# Minibinder mutants against a Paenibacillus collagen triple helix repeat-containing protein

The target was a collagen triple helix repeat-containing protein from Paenibacillus.

Target sequence: MAGPQGPQGLTGPQGPAGPQGPAGVGQIAFRCSDEQQTIAPALVAGGQGGAVSFTDSISNTTAISFPGPTTISINQAGVYHISWEVFPVEGNTVFGLFYDPDAAGPTPPSLVLCSNYGSGSGNQSYQGQVVTTLAAGGILTLNRMDSMGTVILQNGISGGGVTTPTVSASIVIEKIA

Starting binder: GSSSSSSSNRLARILRKVIYKILKEYLKKGTPEHKEIKKQFEKFLKKYKKYISPKDYKELMKLLD

A model of the two together, with the target as the first chain:
Amino acid sequence: MAGPQGPQGLTGPQGPAGPQGPAGVGQIAFRCSDEQQTIAPALVAGGQGGAVSFTDSISNTTAISFPGPTTISINQAGVYHISWEVFPVEGNTVFGLFYDPDAAGPTPPSLVLCSNYGSGSGNQSYQGQVVTTLAAGGILTLNRMDSMGTVILQNGISGGGVTTPTVSASIVIEKIA
Amino acid sequence: GSSSSSSSNRLARILRKVIYKILKEYLKKGTPEHKEIKKQFEKFLKKYKKYISPKDYKELMKLLD
């Protein structure tokens, strides 16, 4: 994904913020996945495991762009409210947000503090959220953090001979200041 | 609290928030930007119709107006 012009899935108005968006209106982006996905474990418990992929996106802002299916570019420094949801088959899963403040630079990604949440129950969606300050130029990802076995984020749940469809993951990224 | 279907209820709730913020708060109705984003949301909701209850789908589609 070079030169992020044009197609970022369901892209909002381009550079909709001139110097800034209207006063009192946040900049917001949303992604979700309608596909089942297998997420690699972290090598060490609490570390950065595989990233969640998103199949669809909507954004009204240039502060937040989507270079790839797992990657979220933070293009303006600011205070962000970020919320996410996942729907794993397995219990004992943990997910959290990681931020690489220099993208391709030497700084490794690190956990966004207080963004990591888990559940002991399988076949149950759960969410996390955080408000954090992010520097411009970095890449945000949602990552598995447990080092256990297989984790599948599912796009449906079966019961009584019927499968009810669901998204496997979603994320909302909102620049609030 | 809500004990209803958690994933589909959550998607509808998120979509309501995102649609409202973009189409009702941020973009001015009647502008080309508003019309383009409305079209994108219509396409998105159609793709995700089976993930949303019929009642929520109707409400979200109405919110685009």

All structures and effects on binding here were computed predictions, not measurements.

## Ile14→Val/Lys21→Met

In the binder's first helix, Ile14 rested against target Phe30, while Lys21 lay on target Ile28 and formed a salt bridge with Glu174. Predicted affinity decreased, and the starting design remained the running best. The mutant could not be placed reliably on the target. Methionine cannot form a salt bridge and valine has less reach than isoleucine, so either change may have contributed.

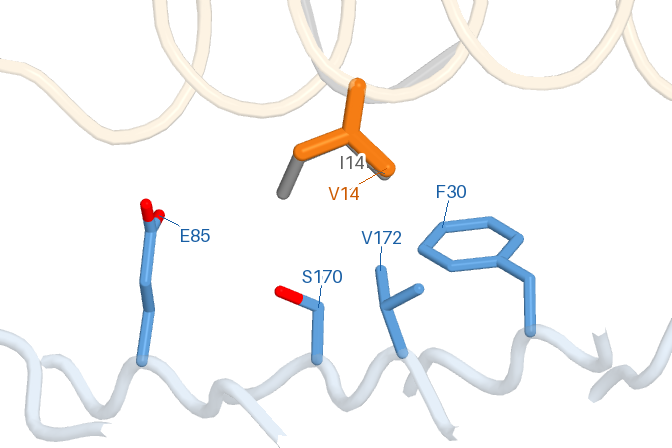
Ile14→Val laid onto the earlier pose near target Phe30 and Val172, with the old side chain gray, the new one orange and target residues blue. These views use one predicted model apiece and draw its polar contacts as dashes; the text counts only contacts that most of the models share.

## Lys17→Pro/Glu25→Tyr

Also in the first helix, binder Lys17 paired with target Glu174, whereas Glu25 had no lasting contact. By the model, this mutant was more likely to bind, and it became the running best. Neither new residue touched the target steadily, but the pose shifted: binder Val18 gained target Val172, and binder Tyr26 reached target Ile28 and hydrogen-bonded to Glu174. The benefit may therefore have been indirect.

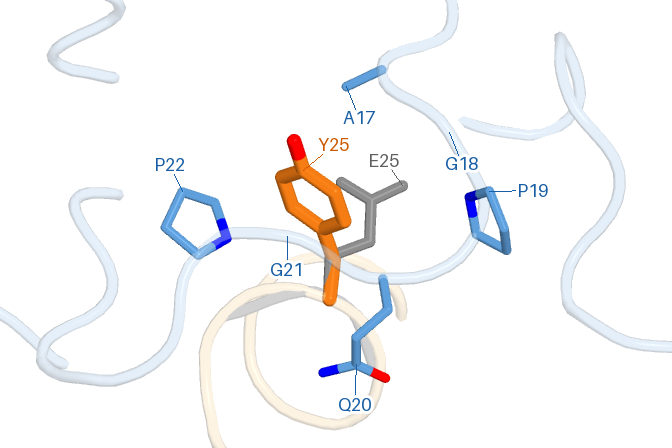
Glu25→Tyr beside target Ala17 through Pro22, with the old binder laid onto the new pose.

## Tyr48→Arg

Tyr48, in the binder's second helix, sat among target Cys32, Asp34, Asp56 and Val167, hydrogen-bonding to Thr55 and Asp56. Arginine caused a large decrease in predicted affinity and was not kept. No dependable pose emerged. Two nearby aspartates might seem to invite a positive charge, but the site apparently needed tyrosine's ring, its hydroxyl or both.

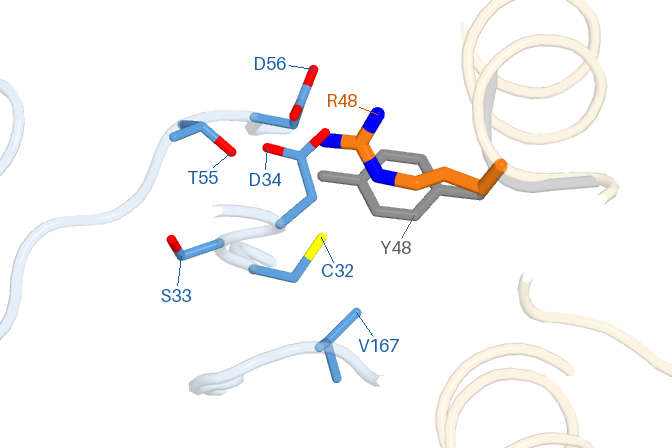
Tyr48→Arg laid onto the earlier pose, among target Cys32, Asp34, Asp56 and Val167.

## Arg10→Lys/Ile14→Tyr

Binder Arg10, early in the first helix, formed a salt bridge with target Glu85 and a hydrogen bond with Ser125. One turn along, Ile14 touched target Phe30. The model rated the mutant far less likely to bind, and both changes were dropped. Its placement was uncertain, but lysine may have failed to reproduce arginine's hydrogen bonding, or the rigid tyrosine ring may have fitted poorly.

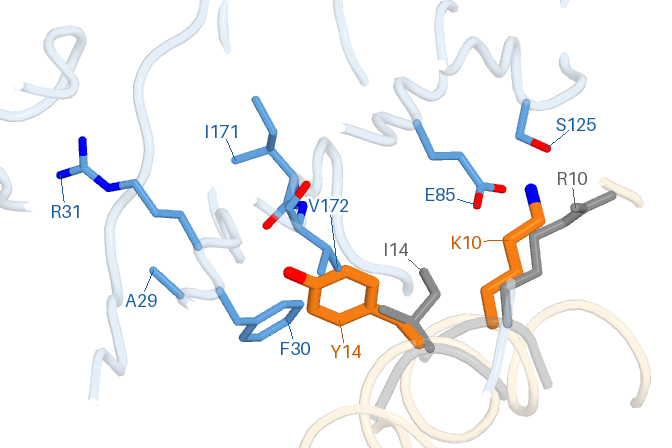
Arg10→Lys/Ile14→Tyr laid onto the earlier pose, near target Phe30, Glu85 and Ser125.

## Arg10→Thr/Tyr26→Ser/Tyr51→Glu

Binder Arg10 engaged target Glu85 and Ser125, and Tyr26, at the other end of that helix, met target Gly26, Ile28 and Glu174. In the second helix, Tyr51 lay against target Asp34, Pro165 and Thr166. Predicted affinity fell sharply, leaving the running best unchanged. No reliable complex was modelled, plausibly because three separate patches lost a large side chain at once.

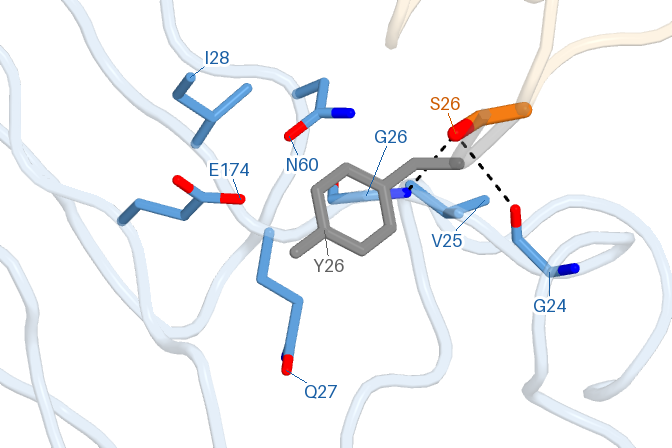
Tyr26→Ser with target Gly26, Ile28 and Glu174.

## Val18→Ser/Tyr51→Asn

Val18, midway along the binder's first helix, touched target Val172, and binder Tyr51 covered target Asp34, Pro165 and Thr166. This pair made binding much less likely by the model and was discarded. The binder's position was unresolved. Both replacements were small and polar, so lost nonpolar packing was a reasonable explanation.

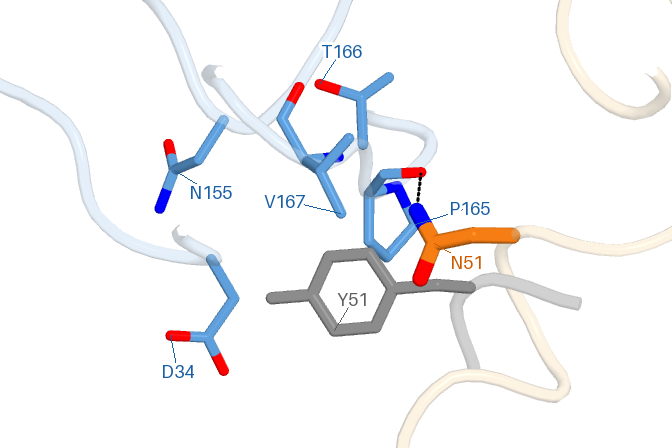
Tyr51→Asn with target Asp34, Pro165 and Thr166.

## Pro17→Lys/Lys21→Arg/Tyr25→Gly

Binder Pro17 and Tyr25 had no persistent partners, while Lys21 between them contacted target Ile28 and Glu174. Predicted affinity decreased, so the running best stood. There was no trustworthy pose, and the old contacts did not settle the cause. Arginine preserved the charge at position 21, but removing Pro17 and Tyr25 may have undone the earlier shift.

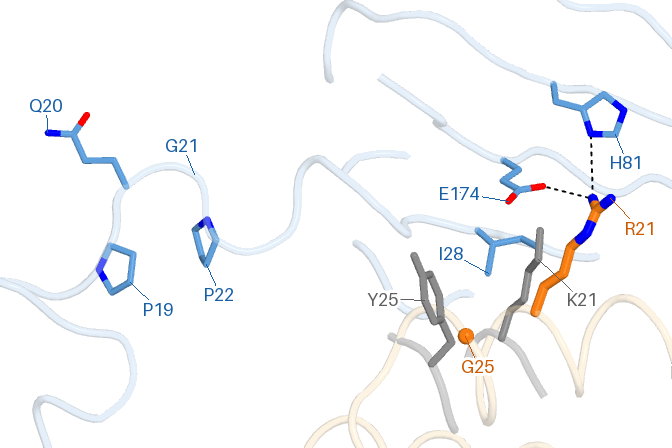
Lys21→Arg/Tyr25→Gly near target Pro19, Pro22, Ile28 and Glu174.

## Lys24→Glu/Tyr48→Met/Tyr51→Ala

Lys24, in the binder's first helix, made no regular contact. Binder Tyr48 and Tyr51 together covered target Cys32, Asp34, Asp56 and Pro165 through Val167. A steep drop in predicted affinity followed, and nothing was carried forward. Although the mutant had no clear placement, losing two neighboring rings and the hydrogen bonds of Tyr48 seemed the likeliest cause.

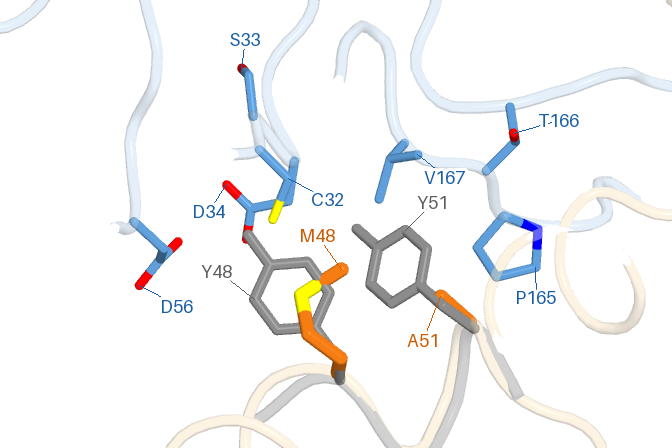
Tyr48→Met/Tyr51→Ala laid onto the earlier pose, by target Cys32, Asp34, Asp56 and Pro165.

## Leu15→Phe/Lys21→Phe/Tyr48→Asp

In the binder's first helix, Leu15 leaned on target Phe30 and Lys21 paired with target Glu174, while Tyr48 occupied its site by target Asp34 and Asp56. The mutant was far less likely to bind, by the model, and was set aside. It gave no convincing pose. Asp48 could have been repelled by the target's aspartates, though the lost salt bridge and added bulk may also have mattered.

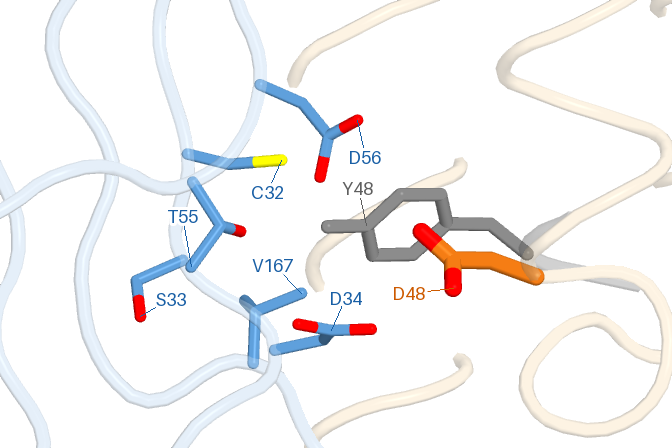
Tyr48→Asp laid onto the earlier pose, near target Asp34, Thr55 and Asp56.

## Arg10→Met/Leu11→Ala

Binder Arg10 bonded to target Glu85 and Ser125, and its neighbor Leu11 touched target Val167. Predicted affinity decreased greatly, and neither change was retained. The bound arrangement was uncertain. Methionine lacks arginine's charge and alanine lacks leucine's reach, so a polar and a nonpolar contact were probably lost together.

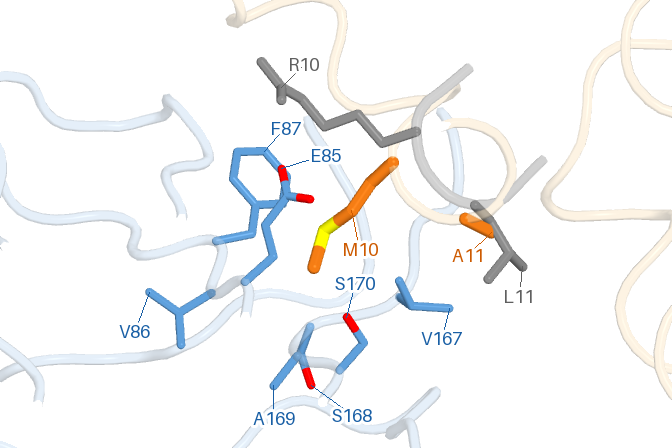
Arg10→Met/Leu11→Ala with target Glu85, Phe87 and Val167.

## Arg10→Tyr/Lys21→Arg/Gln40→His

Binder Arg10 and Lys21 formed salt bridges with target Glu85 and Glu174, respectively, while Gln40 in the second helix only grazed target Ile58. The model judged binding much less likely, and the running best held. No firm pose was available. Losing the Glu85 pairing would fit the other Arg10 mutants, although none changed that residue alone.

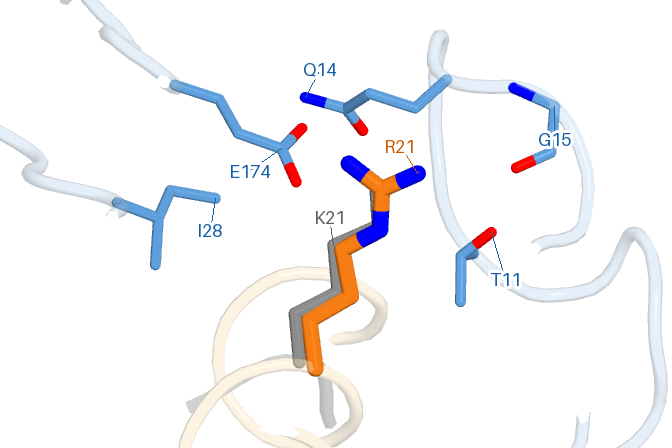
Lys21→Arg laid onto the earlier pose, near target Ile28 and Glu174.

## Lys21→Pro/Lys50→Met

Binder Lys21 lay across target Ile28 and Glu174, and Lys50, late in the second helix, touched target Pro165. The result was a large loss of predicted affinity, and the mutant was dropped. It could not be positioned with confidence. Proline removed the charge facing Glu174 and may have distorted the helix, though one had been tolerated at binder position 17.

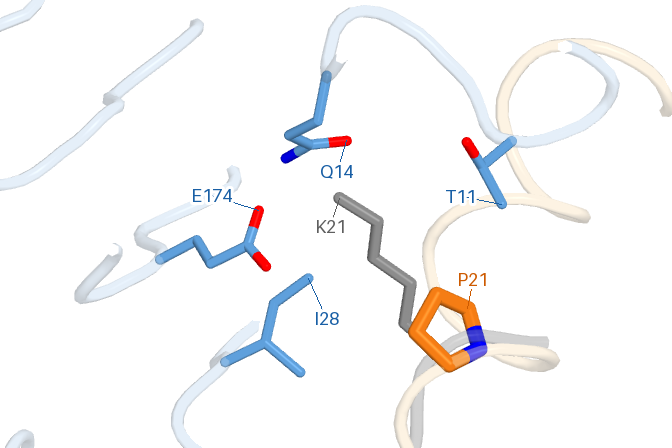
Lys21→Pro laid onto the earlier pose, near target Ile28 and Glu174.

## Tyr26→Leu/Tyr51→Phe

Binder Tyr26 rested on target Gly26 and Ile28 and hydrogen-bonded to Glu174, while binder Tyr51 met target Asp34, Pro165 and Thr166. By the model, binding became far less likely, so both tyrosines stayed. No reliable pose showed why. Both replacements were hydrophobic but lacked a hydroxyl, suggesting that packing alone was insufficient at one or both sites.

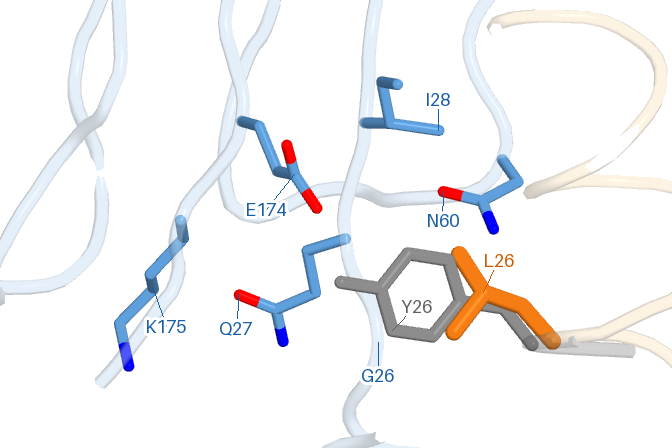
Tyr26→Leu with target Gly26, Ile28 and Glu174.

## Ile14→Arg

Binder Ile14 made a nonpolar contact with target Phe30. With arginine there, predicted affinity increased, giving a new running best. Arg14 hydrogen-bonded to target Ser170 and Ser83, including the latter's backbone, lay against Trp84 and Glu85, and formed a salt bridge with Glu85. Binder Val18 picked up target Phe30, while binder Lys21 lost target Ile28. A long, flexible, positive side chain apparently reached polar partners that isoleucine had left unused.

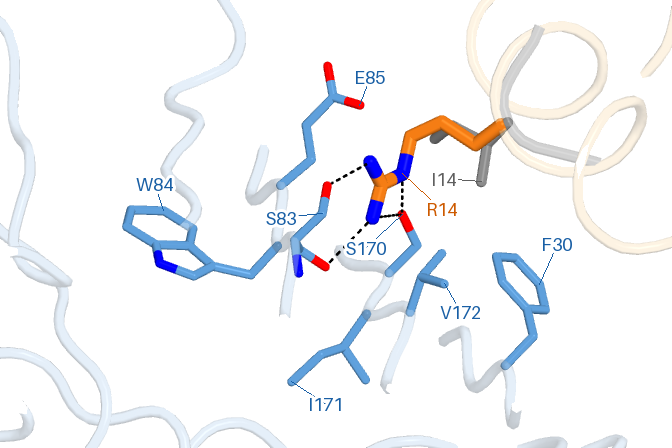
Ile14→Arg with target Phe30, Ser83, Trp84, Glu85 and Ser170.

## Ser3→Pro/Ser7→His/Phe44→Leu

Ser3, in the binder's opening loop, had no stable contact. Ser7, in the first helix, touched target Phe87 and made a backbone hydrogen bond to Thr166. Phe44, in the second, covered target Phe30, Cys32, Asp56 and Ile58. The model found this mutant more likely to bind, and all three changes were kept.

Pro3 remained free, His7 retained only Phe87, and Leu44 kept all but Cys32. As the pose moved, binder Ile37 and Gln40 settled on target Ile58, binder Tyr48 bonded to the backbone of target Asp34, and binder Leu11 lost contact with target Phe30. The changed residues gained no partners, so reseating of the second helix may explain the result.

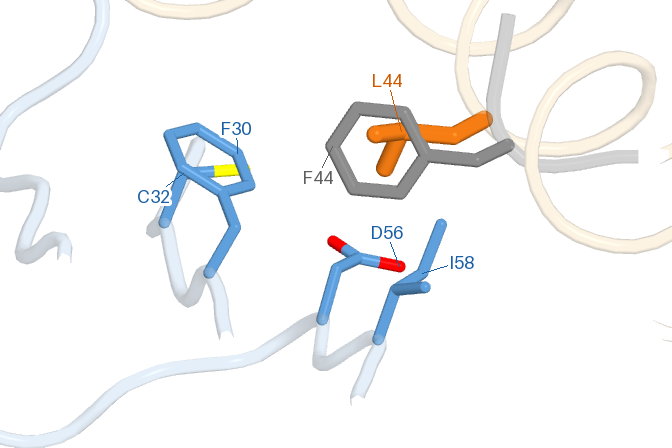
Phe44→Leu with target Phe30, Cys32, Asp56 and Ile58.

## Leu11→Phe/Ile22→Met

Along the binder's first helix, Leu11 touched target Val167, and Ile22 touched target Ile28 and Asn60. Predicted affinity rose, and the pair entered the running best. Both kept their partners, with Phe11 adding target Phe30 and Cys32, and Met22 adding target Ala29 and Ile58. The pose shifted, bringing binder Lys21, Tyr25 and Tyr26 against target Ile28, Pro19 and Gln27, respectively. Fuller coverage of the nonpolar surface probably helped, though neither change was tested alone.

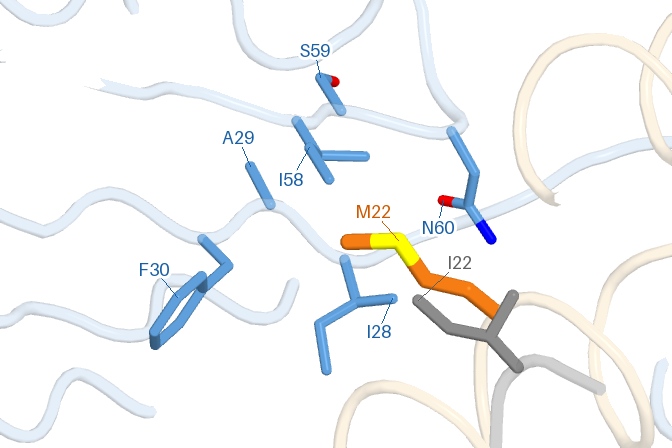
Ile22→Met with target Ile28, Ala29, Ile58 and Asn60.

## The resulting design and what the target favors

The overall best carried Ser3→Pro/Ser7→His/Leu11→Phe/Ile14→Arg/Lys17→Pro/Ile22→Met/Glu25→Tyr/Phe44→Leu. Its predicted affinity was far above that of the start, and its interface was modelled with confidence.

Final binder: GSPSSSHSNRFARRLRPVIYKMLKYYLKKGTPEHKEIKKQFEKLLKKYKKYISPKDYKELMKLLD

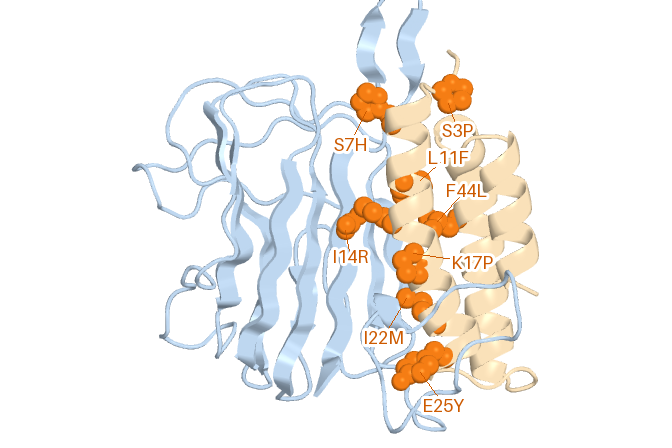
The whole final complex, with the target pale blue, the binder pale orange and side chains that differ from the start as orange spheres.

The predictions favored hydrophobic side chains over the target's strand residues Ile28, Phe30, Cys32, Ile58 and Val172, supplied by binder Phe11, Leu15, Val18, Met22 and Leu44. Beside this core they favored positive charges: binder Arg10 and Arg14 at target Glu85, and binder Lys21 at target Glu174. Binder tyrosines completed the interface, with Tyr25 along target Pro19 through Gly21, Tyr26 bonded to target Glu174, Tyr48 bonded to target Thr55 and Asp56, and Tyr51 on target Pro165 through Val167.

The clearest thing to avoid was replacing binder Tyr48, even with a charge complementary to its surroundings. The predictions also went against every mutant that altered binder Arg10, Val18, Lys21, Tyr26 or Tyr51, conservative swaps included, although those changes always came with others.